User: I'm starting from a nanobody against a DUF1364 domain-containing protein from Pseudomonadota. The sequences are numbered straight along each chain.
Target: MTDLRKLARGQPCQLRLPGICNHDNETTVLAHVKAGWCGSSKPPDICGIWMCSNCHDVFDGRRYSEYSRTELDAEALRALTQQLVWYVRHGVVRW
Starting binder: QVQLVESGGGLVQAGDSLRLSCAASGRTEDIFTIAWFRQAPGKEREFVAAITWFTRIKYYADSVRGRFTISKDNAKNTVNLRMNSLKSEDTAIYYCAADDGGGSGGLRPDDGYDYWGQGTQVTVSS

Backbone model:
């Protein structure tokens, strides 16, 4: 199985929030989406999105933005579905 | 791979409204965000408003918030900017731009946008 955290290095941010995204691929990490996960549990790496540092901070609530939680989660859902299809198309995930 | 064409510019009086349109064609499935920028004579191009292509989340510069509304017509691949309560400082060439994920990591707001329209002039007389 491909190391999905390593794969995220250098990739374009998939969240790309207007006014927040720095478009700096060097800051990209695999950011985990915690929908459906509680407490200290960490979602599996397949539940992650490539995010630049700015988008990651906003999404995780470490940095203020004008985006509501509902808006952030909607954009994360879009990004996650596109990310999953990308993985299959590029042979990273077999199914 | 994306083509953008602006329309709807013109000469109006302060306090009037105007509606700009940006028609997108080509590989529109690759678009993340459409944004409007503007450039007044002798000034740098500045961000105005953006809308995300699929989820239609909207973002506005402080100078236009409450006066301008960005929207997208899903059936027509067209993004609209309704500009109300226009002021003389809104006079500029307005450009639409598309972020398809290929933008550079530059520090300017427009560095994230690879595709640009030709621009449409908006002139607000007092």
């Amino acid at each position: 199985m491909t190391d999905l955290r390593k794969l995220a290095r250098g990739q374009p941010c998939q969240l790309r929030l207007p006014g927040i995204c720095n478009h700096d691929n060097e800051t990209t990490v695999l950011a985990h989406v915690k929908a459906g996960w509680c407490g200290s549990s960490k979602p599996p790496d397949i539940c992650g999105i490539w995010m630049c540092s700015n988008c990651h901070d906003v999404f995780d609530g470490r940095r203020y933005s004008e985006y509501s939680r509902t808006e952030l989660d909607a954009e994360a859902l879009r990004a996650l579905t596109q990310q999953l299809v990308w993985y299959v198309r590029h042979g990273v995930v077999r199914w | 791979q994306v083509q953008l064409v602006e329309s709807g510019g013109g000469l109006v009086q302060a306090g009037d409204s105007l509606r700009l349109s940006c028609a997108a064609s080509g590989r529109t499935e690759d678009i993340f965000t459409i944004a409007w920028f503007r450039q007044a004579p002798g000034k740098e191009r500045e961000f105005v408003a953006a809308i995300t292509w699929f989820t239609r989340i909207k973002y506005y510069a402080d100078s236009v918030r409450g006066r301008f509304t960005i929207s997208k017509d899903n059936a027509k691949n067209t993004v609209n900017l309704r500009m109300n309560s226009l002021k003389s400082e809104d006079t500029a060439i307005y450009y639409c731009a598309a972020d398809d994920g290929g933008g550079s990591g530059g520090l300017r707001p427009d560095d994230g946008y690879d595709y640009w329209g030709q621009g449409t002039q908006v002139t607000v007389s007092s």
How does the binder sit?

Reply: Structures and binding effects here are all computed; nothing has been measured. In the model, the binder covers target loops around R16, P18 and H23 and a helical face running from E71 to Q82. From CDR1, F32 packs against R16 and R78. In CDR2, A50 and T52 lie on P18, with T52 also reaching E75; F54 covers R78; T55 packs on A74 and hydrogen-bonds to E75; I57 rests on Y67 and E71; and Y59 covers P18, G19 and Y67. In CDR3, D99 forms a salt bridge with R16, and G105 pairs backbone to backbone with H23. In the framework, R65 forms a salt bridge with E66, while D62 sits near that same glutamate with like charge. This design is the first parent, meaning the best design so far.

User: What's the binding outcome of T55S with D110E?

Reply: A large predicted reduction, so the parent stays. T55 packs on the target's A74 and hydrogen-bonds to E75, while D110 has no steady target contact. The mutant's modelled pose is too uncertain to show new contacts. Serine keeps the hydroxyl but loses a methyl group, which may weaken the packing; the two edits can't be separated.

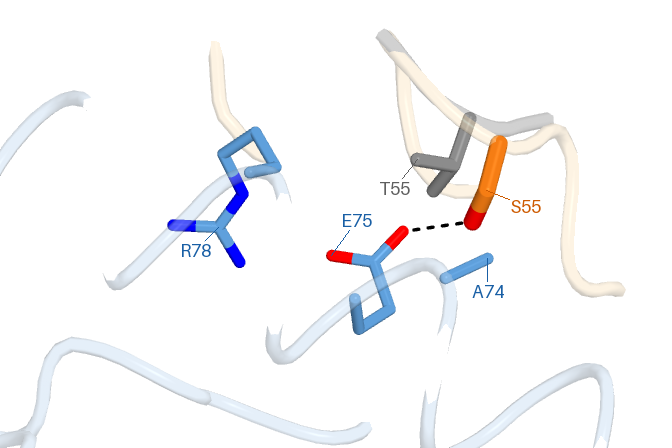
T55S in close-up, with the old side chain gray, the new one orange and target residues A74, E75 and R78 blue. Throughout, dashed lines are the polar contacts of just the one model drawn; the discussion ignores those that don't recur across predictions.

User: I'm deciding whether to order the F32I, T52I mutant. Does it bind better or worse than the parent?

Reply: Worse; predicted binding drops, and the parent is kept. F32 lies against R16 and R78 of the target, and T52 against P18 and E75. No reliable replacement contacts can be read. Isoleucine is greasy but not aromatic, so it may be a poorer partner for the two arginines, though T52I could share the blame.

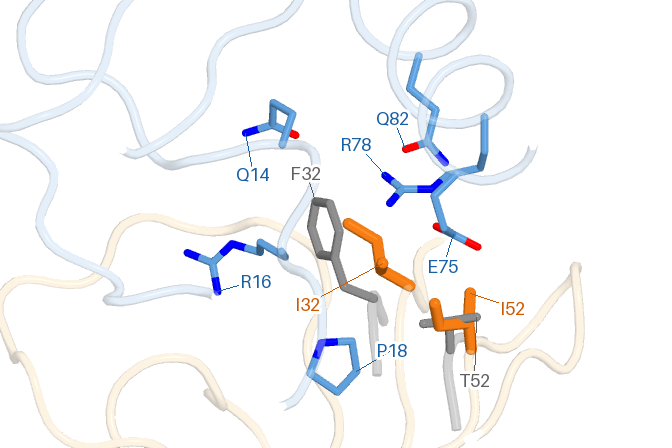
F32I and T52I, with target residues Q14, R16, P18, E75, R78 and Q82.

User: Which direction does affinity move with F32Y plus I57T?

Reply: Downward, by a large predicted margin; the parent holds. F32 packs on R16 and R78, and I57 on Y67 and E71. The model doesn't settle where Y32 and T57 go. Threonine is smaller and more polar than isoleucine, so it probably covers Y67 less well. How much F32Y contributes is unclear.

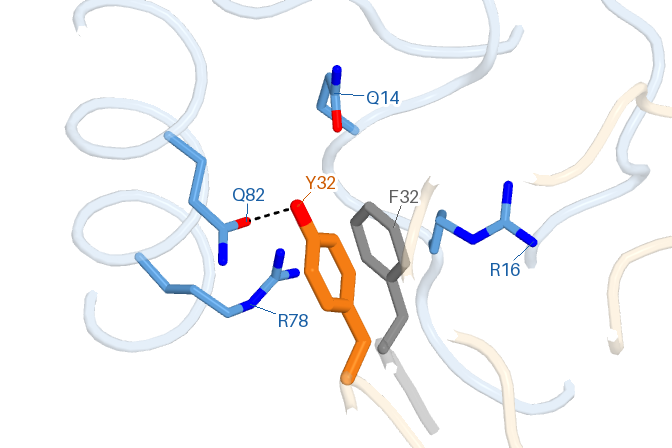
F32Y, with target residues Q14, R16, R78 and Q82.

User: What's the outcome of S104T with L107F, both in CDR3?

Reply: A large predicted improvement, and this mutant becomes the parent. The contacts don't explain it: residue 104 only grazes the target's H23 before and after, and residue 107 has no steady target contact as leucine or as phenylalanine. Neither edit can be credited alone.

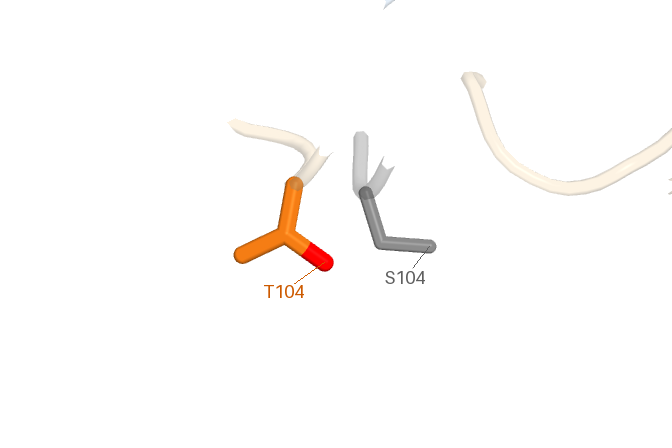
S104T in close-up, with no target residue near enough to be drawn.

User: Should I order F32Y, T55A, I57L on that new parent? Better or worse?

Reply: Much worse, by prediction, so the parent is unchanged. In it, F32 touches Q14, R16 and R78, T55 packs on A74 and E75 and hydrogen-bonds to E75, and I57 covers Y67 and E71. The mutant's interface can't be read with confidence. Alanine has no hydroxyl, so T55A must give up the side chain's hydrogen bond to E75, a likely part of the loss.

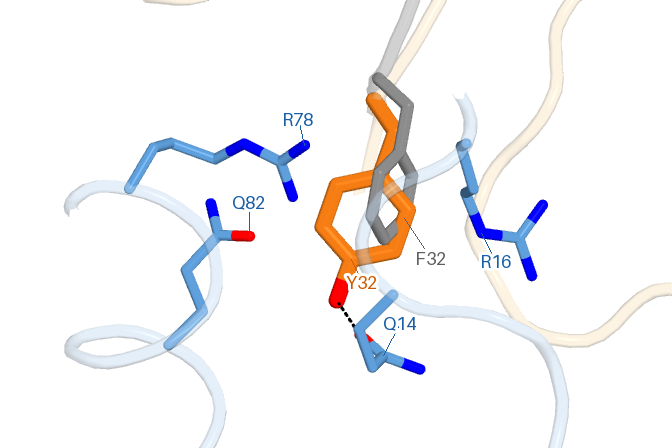
F32Y, with target residues Q14, R16, R78 and Q82.

User: Which way does affinity go with F32Y, T55S and T104S?

Reply: Sharply downward, as modelled; the parent remains. F32 starts on Q14, R16 and R78, T55 on A74 and E75, and T104 merely brushes H23. The new contacts are unresolved. Serine at 55 could still hydrogen-bond but has less surface for packing, which may hurt. The three edits remain entangled.

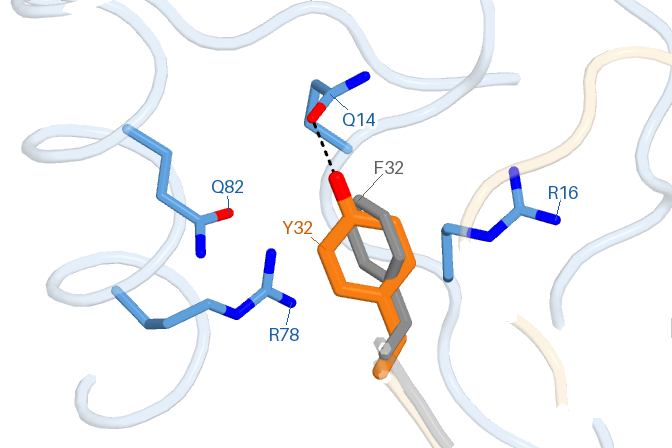
F32Y, with target residues Q14, R16, R78 and Q82.

User: What about G101Q with G105H? That puts side chains on two CDR3 glycines.

Reply: A large predicted reduction, and the parent stays. G101 lightly touches the target's P12 and R16, while G105 pairs with H23 through its backbone. No dependable pose emerges for the mutant. Both edits add bulk where the parent has almost none, so crowding is a plausible cause.

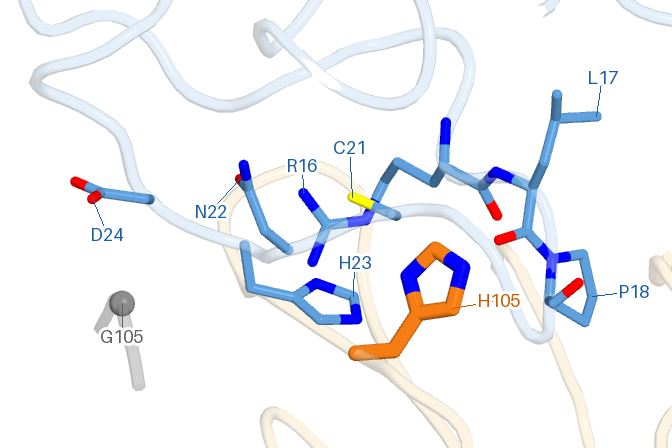
G105H laid onto the parent's pose, with target residues R16, L17, P18, C21, N22, H23 and D24.

User: I'm weighing an order for F32Y with I57L. Better or worse than the parent?

Reply: Far worse, by prediction, so it isn't carried forward. Yet the contacts look respectable: Y32 still packs on R16 and R78 and gains a hydrogen bond to Q14, while L57 keeps Y67 and E71 and adds E75. The one listed loss is Y59's packing on Y67. That seems small beside the size of the drop, so the contacts don't fully explain it.

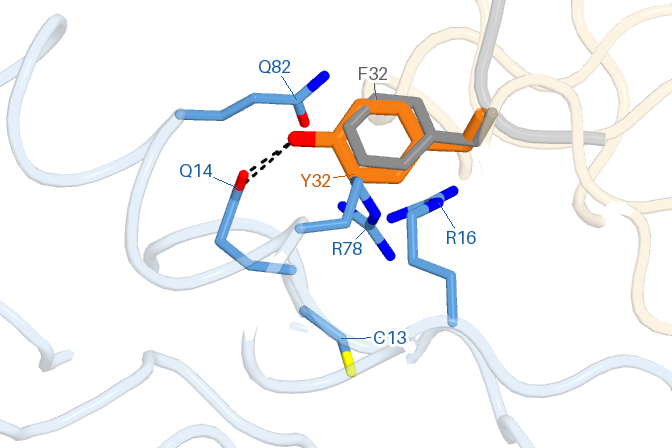
F32Y, with target residues C13, Q14, R16, R78 and Q82.

User: Which direction for D99N plus G105L?

Reply: Downward again, and the predicted drop is large; the parent holds. D99 forms a salt bridge with the target's R16, and G105 makes its backbone pairing with H23. The mutant's own contacts are uncertain. Asparagine is similar in size to aspartate but uncharged, so losing the attraction to R16 is a likely factor, with G105L possibly adding to it.

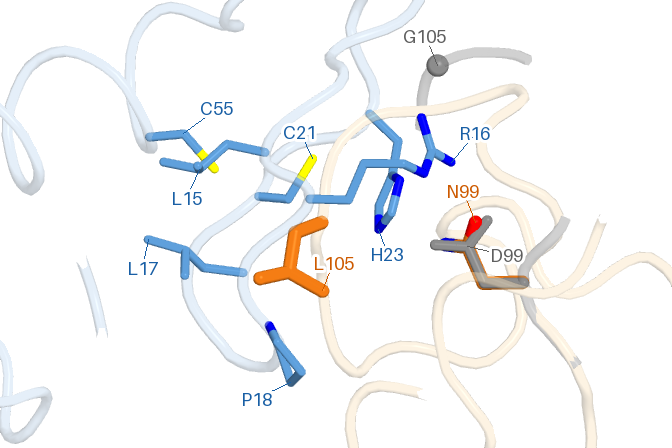
G105L and D99N laid onto the parent's pose, with target residues L15, R16, L17, P18, C21, H23 and C55.

User: What's the outcome of F32G with Y59W?

Reply: A large predicted reduction; the parent is retained. F32 packs on Q14, R16 and R78, and Y59 on P18, G19 and Y67. Nothing firm can be said about the replacements' contacts. Glycine has no side chain to cover the arginines, which probably costs binding. Y59W's share is unknown.

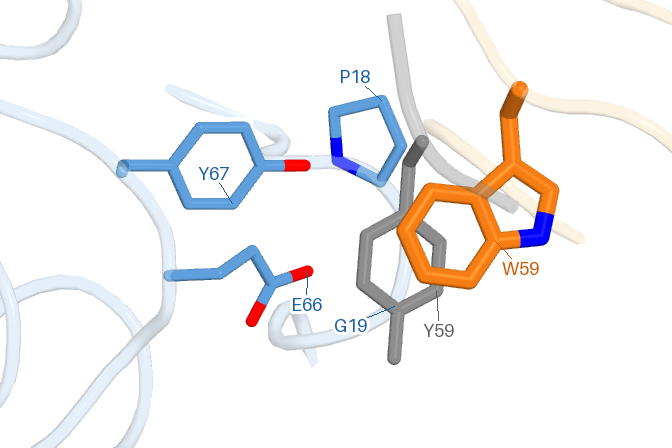
Y59W, with target residues P18, G19, E66 and Y67.

User: Would I57L, K58T, D100A be worth ordering over the parent?

Reply: Yes, on prediction: binding improves, and this mutant is the new parent. L57 keeps isoleucine's packing on Y67 and E71, residue 58 still just skims Y67, and residue 100 has no steady target contact either way. Leucine is also greasy, which fits the preserved packing, but the contacts don't show where the gain comes from.

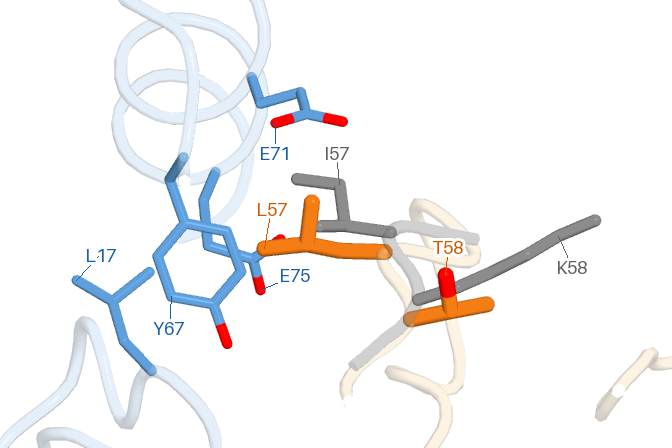
I57L and K58T, with target residues L17, Y67, E71 and E75.

User: On that parent, which way does affinity move with Y59W and G101F?

Reply: Strongly downward in the prediction, so the parent stays put. Y59 packs on P18 and G19, and G101 slightly touches P12 and R16. The mutant's arrangement can't be trusted enough to describe. Both new side chains are larger than the old ones, so poor fit is a reasonable guess, without showing which one matters more.

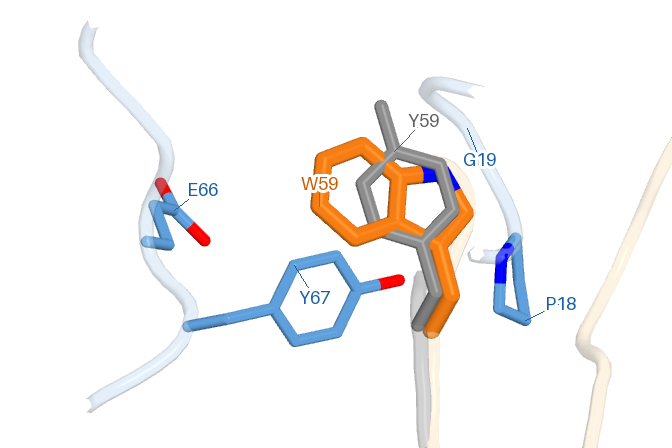
Y59W, with target residues P18, G19, E66 and Y67.

User: And L57I with Y59F?

Reply: A predicted reduction; the parent is kept. I57 holds the same Y67 and E71 contacts as L57. F59 retains P18 and G19 and even adds E66 and Y67. Phenylalanine lacks tyrosine's hydroxyl, which may matter, but the listed contacts don't account for the loss.

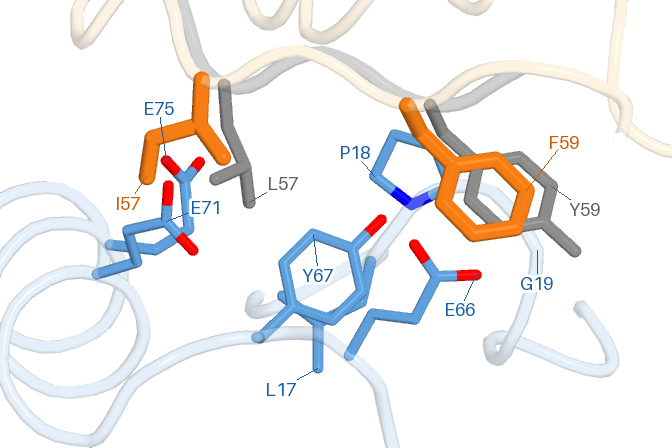
Y59F and L57I, with target residues L17, P18, G19, E66, Y67, E71 and E75.

User: I'm considering F32S plus G105R. Better or worse?

Reply: Much worse, by prediction, and the parent is unchanged. F32 packs on R16 and R78, while G105 pairs with H23 by backbone. The new contacts are too uncertain to report. Serine is small and polar, so it can't replace the aromatic cover over the arginines. The large, charged arginine at 105 may also fit badly.

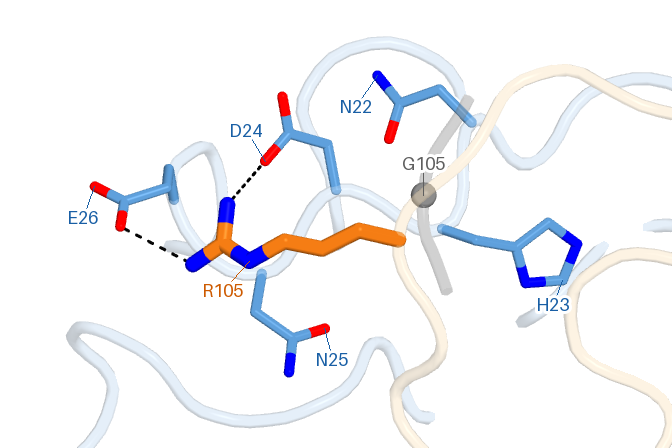
G105R, with target residues N22, H23, D24, N25 and E26.

User: Which direction for Y59F with G101R?

Reply: Downward, as predicted, so the parent remains. F59 keeps P18 and G19, and R101 gains hydrogen bonds to the target's Q14 and Q82, but G105's backbone pairing with H23 disappears. Bulk at a former glycine may disturb the loop, offsetting the new bonds.

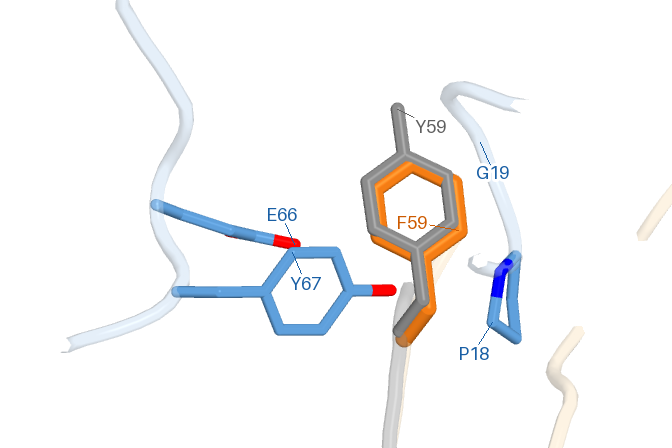
Y59F, with target residues P18, G19, E66 and Y67.

User: What does L57I with T104S do? Both return to the starting residues.

Reply: A predicted improvement, and the mutant becomes the parent. I57 keeps Y67 and E71, and S104 still only grazes H23. G105's backbone hydrogen bond with H23 is lost, yet the design ranks higher, so that bond doesn't seem indispensable. The contacts offer no clear reason for the gain.

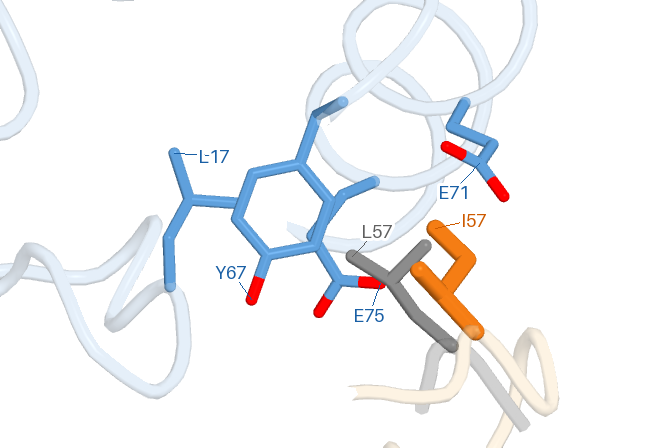
L57I, with target residues L17, Y67, E71 and E75.

User: Should I order F54L, T58S, D99S from here?

Reply: Not on this prediction: binding is far worse, and the parent stays. F54 packs on the target's R78, T58 skims Y67, and D99 forms a salt bridge with R16. The mutant's contacts are unresolved. Leucine removes an aromatic ring and serine removes a negative charge, so both arginine contacts probably suffer.

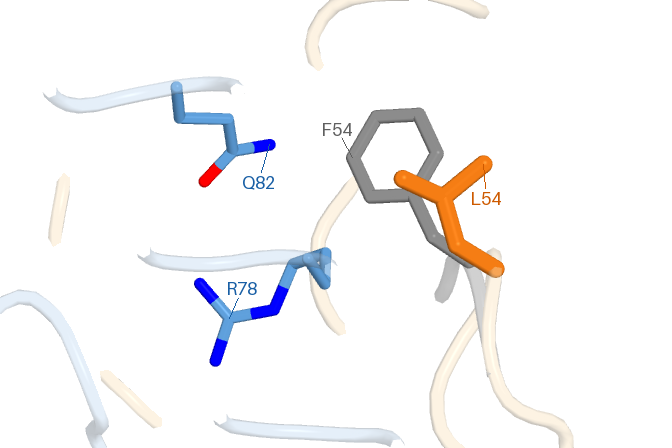
F54L, with target residues R78 and Q82.

User: Where does affinity go with Y59T, S104H and G112A?

Reply: Downward, by prediction; the parent is retained. T59 has only slight contact with P18 and Y67, where Y59 packed on P18 and G19. H104 still just touches H23, A112 now packs on H23, and T33 gains packing on P18. Those gains don't make up the difference, perhaps because threonine lacks tyrosine's broad ring.

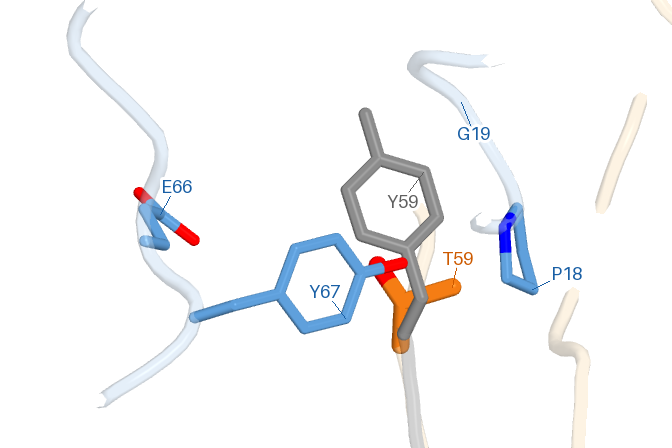
Y59T, with target residues P18, G19, E66 and Y67.

User: Which design stands as the best, and how does it differ from the start?

Reply: The best is the parent set by L57I with T104S. It differs from the start by K58T, D100A and L107F, and is predicted to bind far better. Its modelled interface is confident, and most of the original contacts survive.
Best binder: QVQLVESGGGLVQAGDSLRLSCAASGRTEDIFTIAWFRQAPGKEREFVAAITWFTRITYYADSVRGRFTISKDNAKNTVNLRMNSLKSEDTAIYYCAADAGGGSGGFRPDDGYDYWGQGTQVTVSS

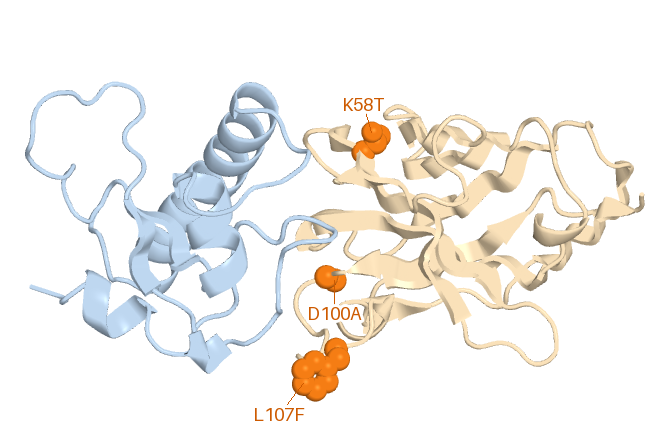
The whole final complex, with the target pale blue, the binder pale orange and the side chains that differ from the start as orange spheres.

User: So what does this target want from a binder?

Reply: The predictions favor aromatic side chains over the target's arginines: F32 across R16 and R78, and F54 on R78. Tyrosine, isoleucine, glycine and serine at 32 all appear in weaker mutants, as does leucine at 54, though always alongside other edits. They also favor a negative charge at 99 to meet R16; neither asparagine nor serine supplies one.

At 55, threonine combines a hydroxyl for E75 with a methyl for packing, and the serine and alanine mutants both fall. At 57, a greasy branched side chain suits Y67 and E71: isoleucine and leucine each appear in improved designs, while threonine appears only in a losing pair. Tyrosine is the safest choice at 59, since tryptophan, phenylalanine and threonine all come with losses. Threonine at 52, on P18 and E75, is also worth keeping, on thinner evidence. R65 suits the acidic E66, but no edit tests it.

Avoid adding side chains at G101 and G105, where every mutant tried is predicted to be worse, even when new hydrogen bonds form. None of these positions is tested alone, so each lesson is a preference rather than a proven rule. K58T, D100A and L107F are a reminder that predicted gains can arrive with edits that barely meet the target, for reasons the contacts don't reveal.